Reshaping a minibinder against a Rhodocyclales protein

The surface this minibinder covers, on a TIGR02301 family protein from Rhodocyclales, is made of helices and the loops between them. Oily side chains lie among charged and polar ones, so a partner has several kinds of chemistry to match. All structures and binding effects here are computed rather than measured, and they may be mistaken.

Target sequence: MLRVTTLRASLVTLLILFGAGQAGAVEDTLAQAVTEFGTLNGVVLACKQHALTARMREIMVDTVPKERNVGELFETATSKSFLDFGAAGKACPDGKRLAEDIELGRSKLQKAVGQGT

Starting binder, 69 residues: DPEGERIFYKKMESQKLIEDVNENSKGVEEHLKKLKSLINTTTDPDLKAIYTHHYKMYAAGLKPIKANE

A model of the two together, with the target as the first chain:
Amino acid sequence: MLRVTTLRASLVTLLILFGAGQAGAVEDTLAQAVTEFGTLNGVVLACKQHALTARMREIMVDTVPKERNVGELFETATSKSFLDFGAAGKACPDGKRLAEDIELGRSKLQKAVGQGT
Amino acid sequence: DPEGERIFYKKMESQKLIEDVNENSKGVEEHLKKLKSLINTTTDPDLKAIYTHHYKMYAAGLKPIKANE
């Protein structure tokens, strides 16, 4: 079968796509942790818990890689969550609940960064 | 990547400014007006884009009559 070499080209193409996606994306664990943290930040911001959102920015600076795509994930998740929360008309969680969730988010970010190194 | 790191810090700094505007605004309308002022006065195109994105998200949060009334 003279077309066997075409199969090899397909494998190379697949590997390139796999590698490019992996190299161009924040690790799935870190991306998940950052997205969840940004989602929490959007609720905190919508509920005007400004001391908590300030702490969340501090946590980001102290824990995550200082990269464009990491900042973008956090910003985008914050904006989407703020919009979704405002549109849903949900009652705001109390500040102690939010503070507890923030500390869990910090731990998840730290674990994700340590595992991604 | 020094450029990516710089943009990361700009995004964190812009979030702080947006938070300050939100705290000092009596409602979403005043918040949007102040964000619009930031958009119009910043000379940094990256910050302008960041503020514009936030403005659009806040404006959508006012529950438009349907995305395409």

The binder's first helix makes most of the initial contacts. Its F8 nestles among target M60, V61, V64, K66, E67 and G71, while its K11 and E19 form salt bridges with target E75 and R57. The third helix reaches target S79 and F82. Each mutant is made from and compared with the reference, meaning the best design so far, and replacements carry forward only when their mutant becomes the reference.

What happens with F8H, in the first helix?

Result: a much poorer predicted binder. The phenylalanine sits against target M60, V61 and V64, whereas the histidine mutant cannot be placed reliably. A smaller, more polar ring probably suits this oily patch badly.

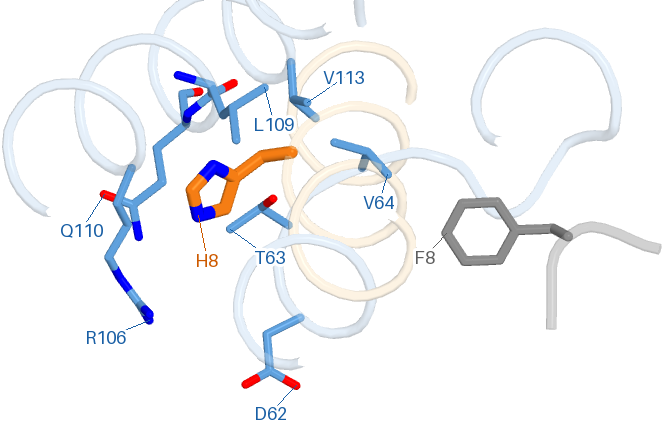
F8H laid onto the earlier design's pose, with the old side chain gray, the new one orange and target residues, including D62, T63 and V64, blue. Throughout, dashed lines are the polar contacts of just the one model drawn; only those that persist from model to model count as bonds in the text.

How does H54R+Y58F, in the third helix, fare?

Result: this is a better predicted binder and becomes the reference. Binder H54 only grazes target S79, but arginine hydrogen-bonds to it. Without its hydroxyl, the ring at 58 extends its contact from target F82 to S79 and L83 as well. Either replacement could be responsible.

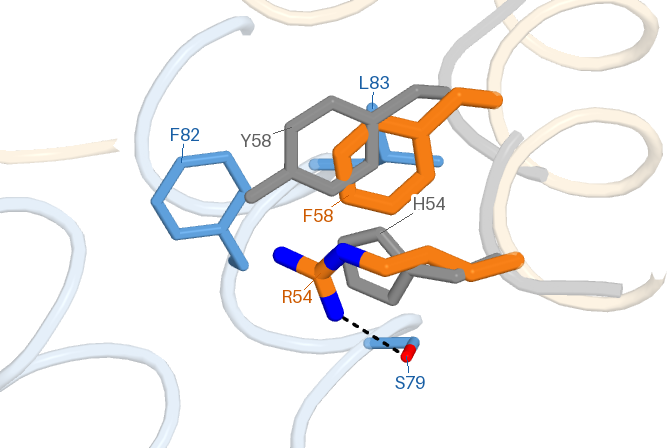
H54R+Y58F near target S79, F82 and L83, with the old binder laid onto the new pose.

What about R54K+L62S, in the same helix?

Result: the pair makes a poorer predicted binder. Lysine keeps the hydrogen bond to target S79 and adds a salt bridge to E75, while serine gives up leucine's faint touch on target L83. A backbone hydrogen bond between binder E5 and target K66 also goes. These mixed changes reveal no clear cause.

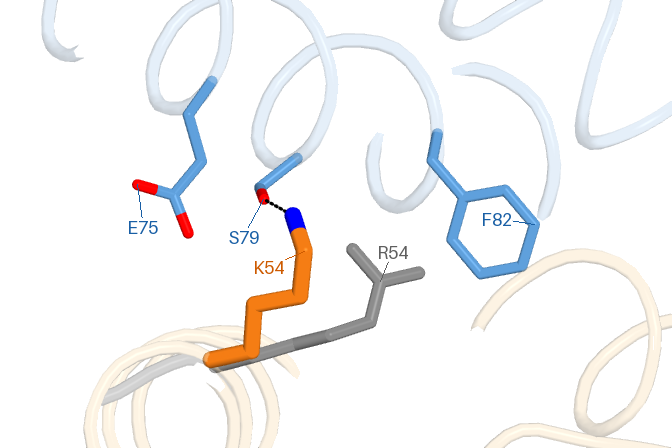
R54K beside target E75, S79 and F82.

What does N22H+L62F do?

Result: it gives a poorer predicted binder. In the loop after the first helix, binder N22 hydrogen-bonds with target L45, K48 and H50; histidine merely rests against target K48 and F82. Those lost bonds may outweigh the contact that binder F62 makes with target F82, though neither replacement is tested alone.

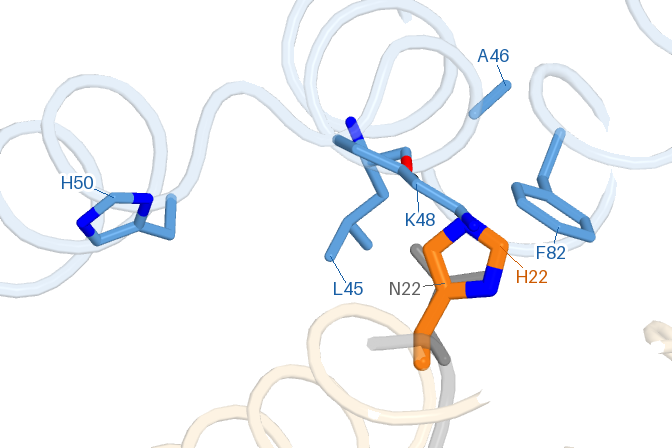
N22H among target L45, K48, H50 and F82.

Does H53K, in the third helix, change anything?

Result: predicted binding is about the same, and the reference stays. Histidine has no stable contact here, and lysine finds a salt bridge with target E72. Losing the backbone bond from binder E5 to target K66 may offset it.

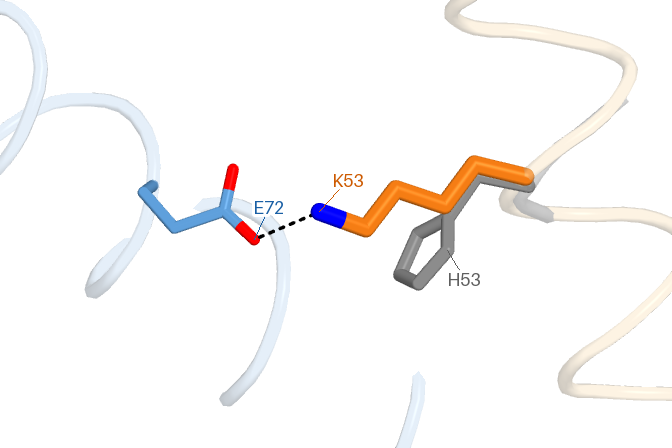
H53K with target E72.

How does Q15F, in the first helix, compare?

Result: a better predicted binder, and the new reference. Glutamine lies against target R57, while phenylalanine reaches target L45, F74, E75 and T78. Covering this partly oily patch plausibly helps, as may a new contact between binder I18 and target F82.

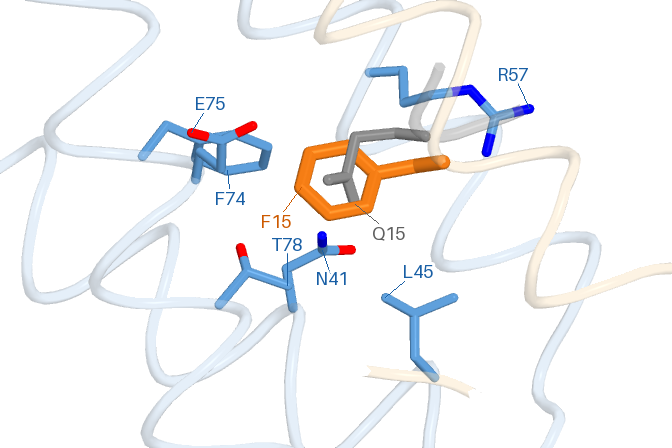
Q15F with target L45, R57, F74, E75 and T78.

What comes of M12I+E23P?

Result: the mutant takes over as the reference, being a better predicted binder. Isoleucine keeps methionine's contacts with target M60 and F74 and adds R57. In the binder's loop, proline trades a salt bridge to target K48 for contact with target A46, F82 and G86. It may also stiffen the loop, but the two replacements' effects cannot be separated.

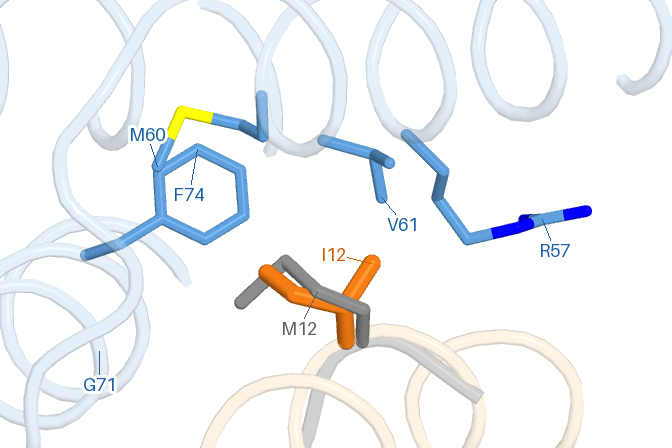
M12I near target R57, M60 and F74.

What if F15Q restores the glutamine?

Result: the predicted binder is far poorer. The ring had been touching target F74, E75 and T78, and without it no dependable binding arrangement emerges. This particular sequence appears to rely on it.

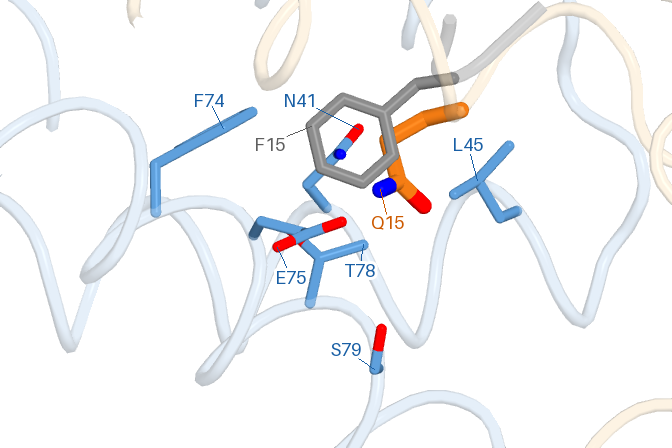
F15Q near target N41, F74, E75 and T78.

How does R54Y turn out?

Result: tyrosine makes a much poorer predicted binder. It touches target E75 and S79 but cannot reproduce the salt bridge that arginine now makes with E75. Binder V28 and M57 also lose contact with target L83 and E75, respectively, so the bulky ring may disturb the surrounding fit.

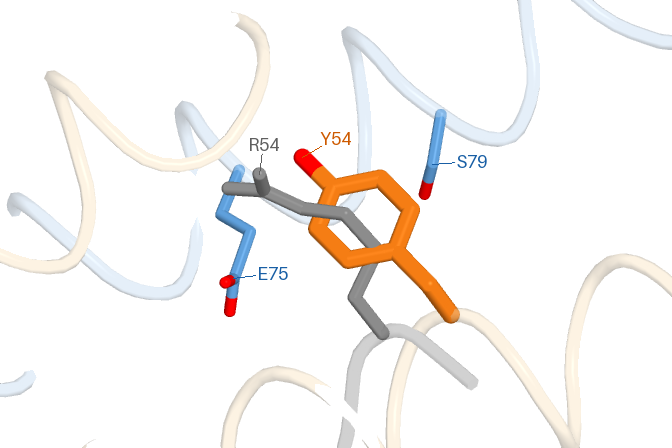
R54Y beside target E75 and S79.

What is the effect of K11Q, in the first helix?

Result: it yields a better predicted binder, which becomes the reference. Glutamine stays against target G71 and E75, exchanging the salt bridge to E75 for a hydrogen bond. With binder R54 already pairing with that charge, a neutral partner may fit more comfortably. Binder F8 also regains contact with target V61 and E67.

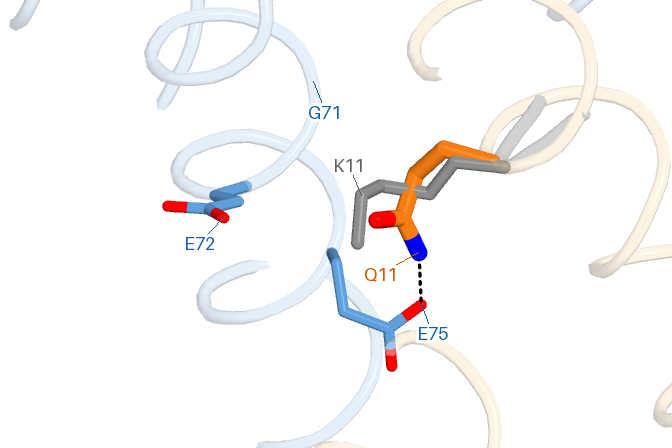
K11Q with target G71, E72 and E75.

Where does G4A+F8S lead?

Result: to a poorer predicted binder. Position 4 only skims the target with either side chain. At position 8, serine retains just target K66 from the ring's broad footprint, making it the likelier cause.

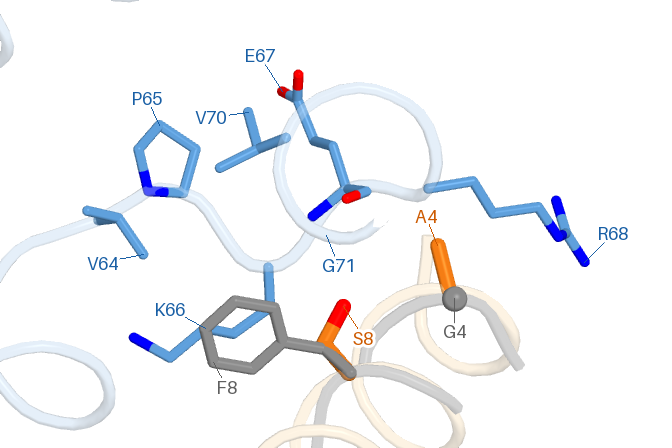
G4A+F8S near target V64, K66, E67, R68 and G71.

Does N22S, in the loop, matter?

Result: a comparable predicted binder, so the reference holds. Asparagine by now hydrogen-bonds only to target K48, and serine just brushes target K48 and F82. That remaining bond seems dispensable.

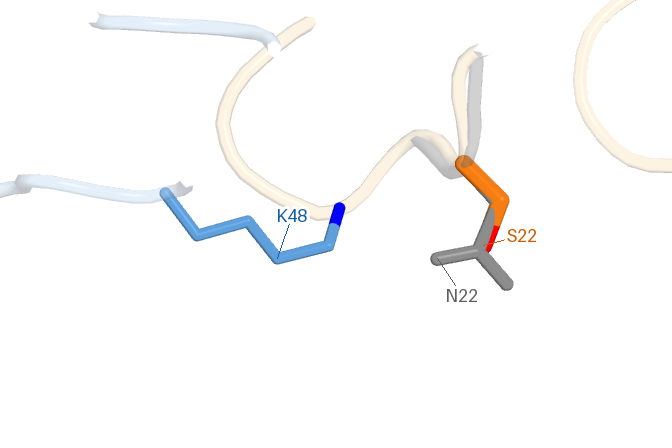
N22S beside target K48.

What follows from F8D+F58L?

Result: this mutant is a far poorer predicted binder, with no trustworthy placement on the target. It removes the rings facing the target's M60 and F82 patches. Putting a charged aspartate against the first oily patch is probably costly, although both replacements could contribute.

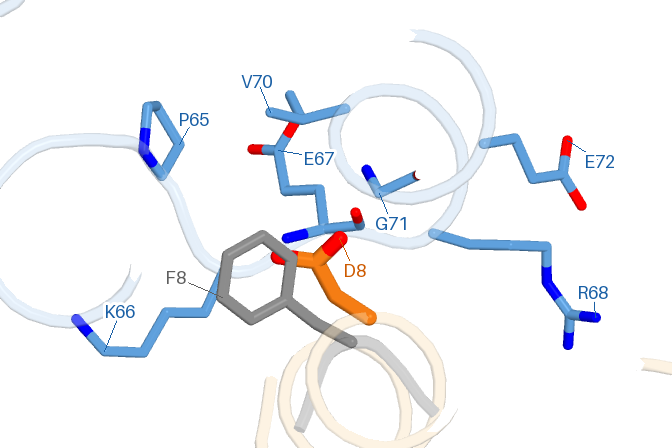
F8D laid onto the earlier design's pose, near target K66, E67, R68 and G71.

And Y9I+F58L?

Result: predicted binding hardly moves, and neither replacement is kept. Position 9 retains target K66 but loses V61; position 58 retains target L83 but loses S79 and F82. Smaller oily residues seem tolerated here, which points to F8D as the previous mutant's main problem.

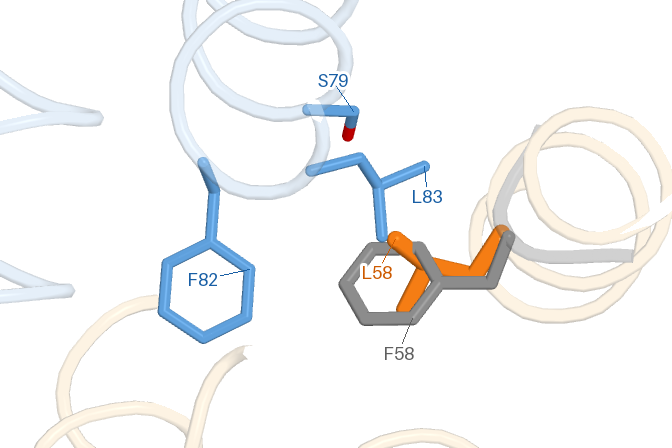
F58L with target S79, F82 and L83.

How does I7A+F15Q perform?

Result: a better predicted binder emerges and becomes the reference. Alanine touches target R68, as isoleucine did. Glutamine stays against target F74 and T78 and hydrogen-bonds to target N41, E75 and T78, which the ring cannot do. F15Q fares very badly in the earlier mutant, which differs only at binder positions 7 and 11, so its effect appears to depend on one or both neighbors.

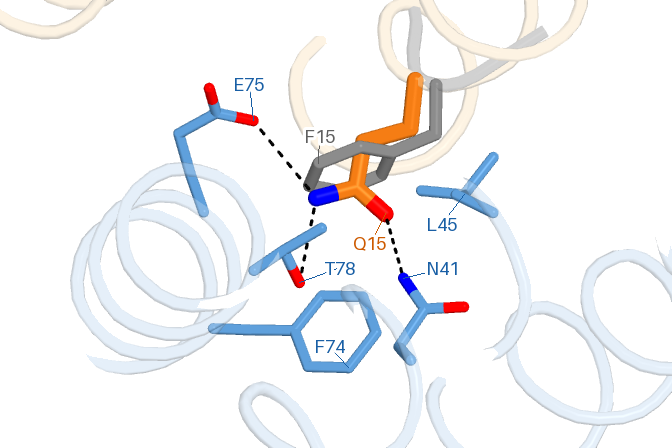
F15Q among target N41, L45, F74, E75 and T78.

What does F8K bring?

Result: a much poorer predicted binder. Lysine holds none of the ring's contacts around target M60, V61 and V64, and the binder sits differently. A flexible, charged side chain is probably a poor match for that patch.

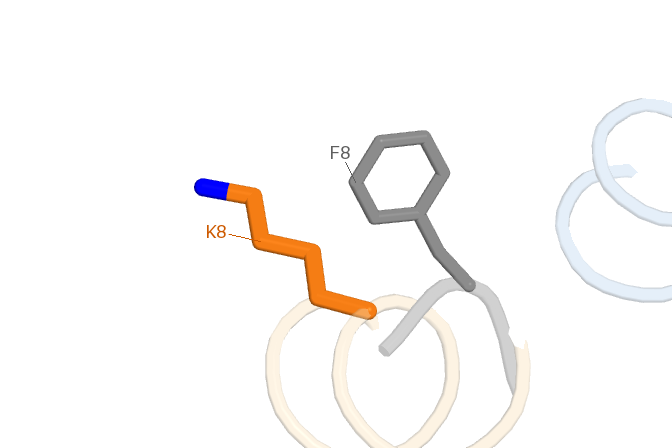
F8K with the old binder laid onto the new pose and no target residue close enough to draw.

How about R54G+K66F?

Result: the mutant is about level in predicted binding and is not carried forward. Glycine abandons the salt bridge to target E75, while binder position 66, previously free of stable contacts in the fourth helix, now meets target G86 and A87. The gain may balance the loss, or the bridge may matter less than R54Y suggests.

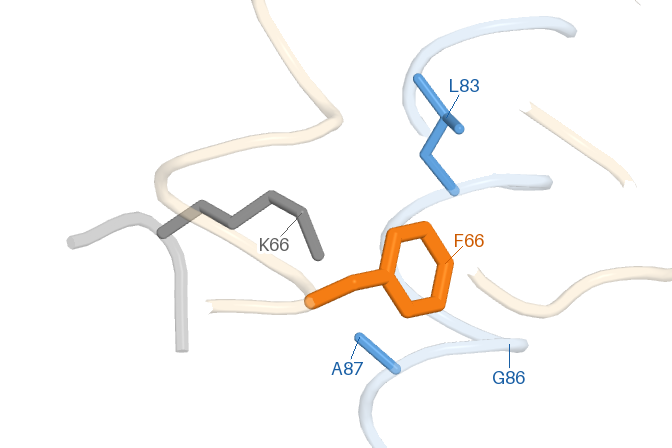
Binder K66F near target L83, G86 and A87, with the old binder laid onto the new pose.

What happens with E5W+V21Q?

Result: together they make a poorer predicted binder. Tryptophan touches target K66, as glutamate did. In the loop, valine lies against target F82 and makes a backbone hydrogen bond to target K48, while glutamine scarcely reaches either. A loosened loop is a plausible cause, though E5W may share the blame.

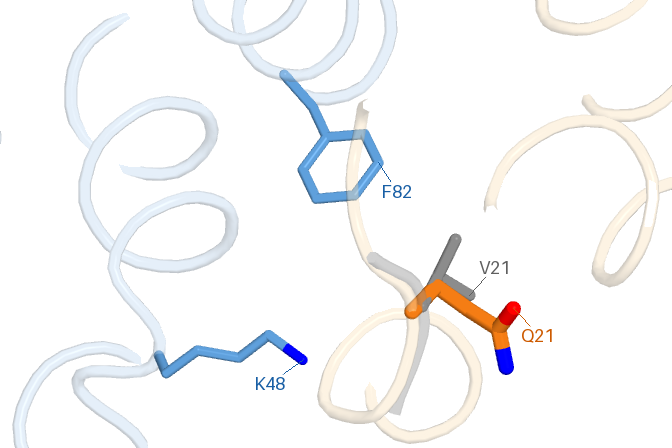
V21Q beside target K48 and F82.

The best design overall is the reference established by I7A+F15Q: DPEGERAFYKQIESQKLIEDVNPNSKGVEEHLKKLKSLINTTTDPDLKAIYTHRYKMFAAGLKPIKANE

It is a far better predicted binder than the start, with a confidently modelled interface. It carries I7A+K11Q+M12I+E23P+H54R+Y58F, with position 15 back at its original glutamine.

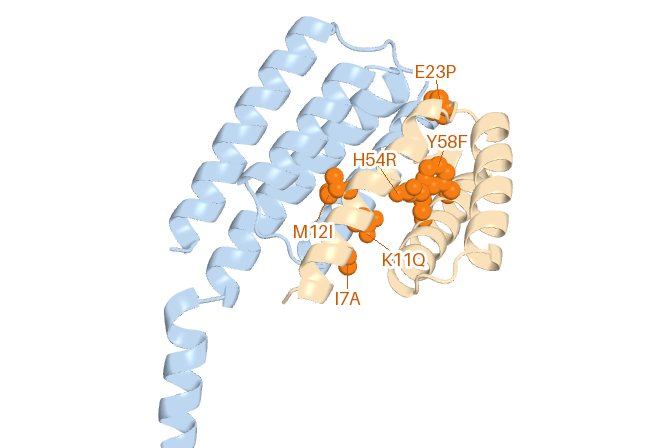
The final complex, with the target pale blue, the binder pale orange and side chains that differ from the start as orange spheres.

Above all, the predictions favor phenylalanine at binder position 8, against target M60, V61 and V64. They also favor nonpolar side chains at binder 12, facing target M60 and F74, and at binder 21, 23 and 58, around target F82. The polar surface around target E75 suits glutamine at binder 11 and arginine at 54, while binder E19 pairs with target R57. Binder 15 can use a ring or a hydrogen-bonding glutamine, the latter preferred here only alongside binder A7 and Q11.

The predictions argue against polar or charged replacements at binder 8, tyrosine at 54, and changes that pull binder 21 away from target K48 and F82.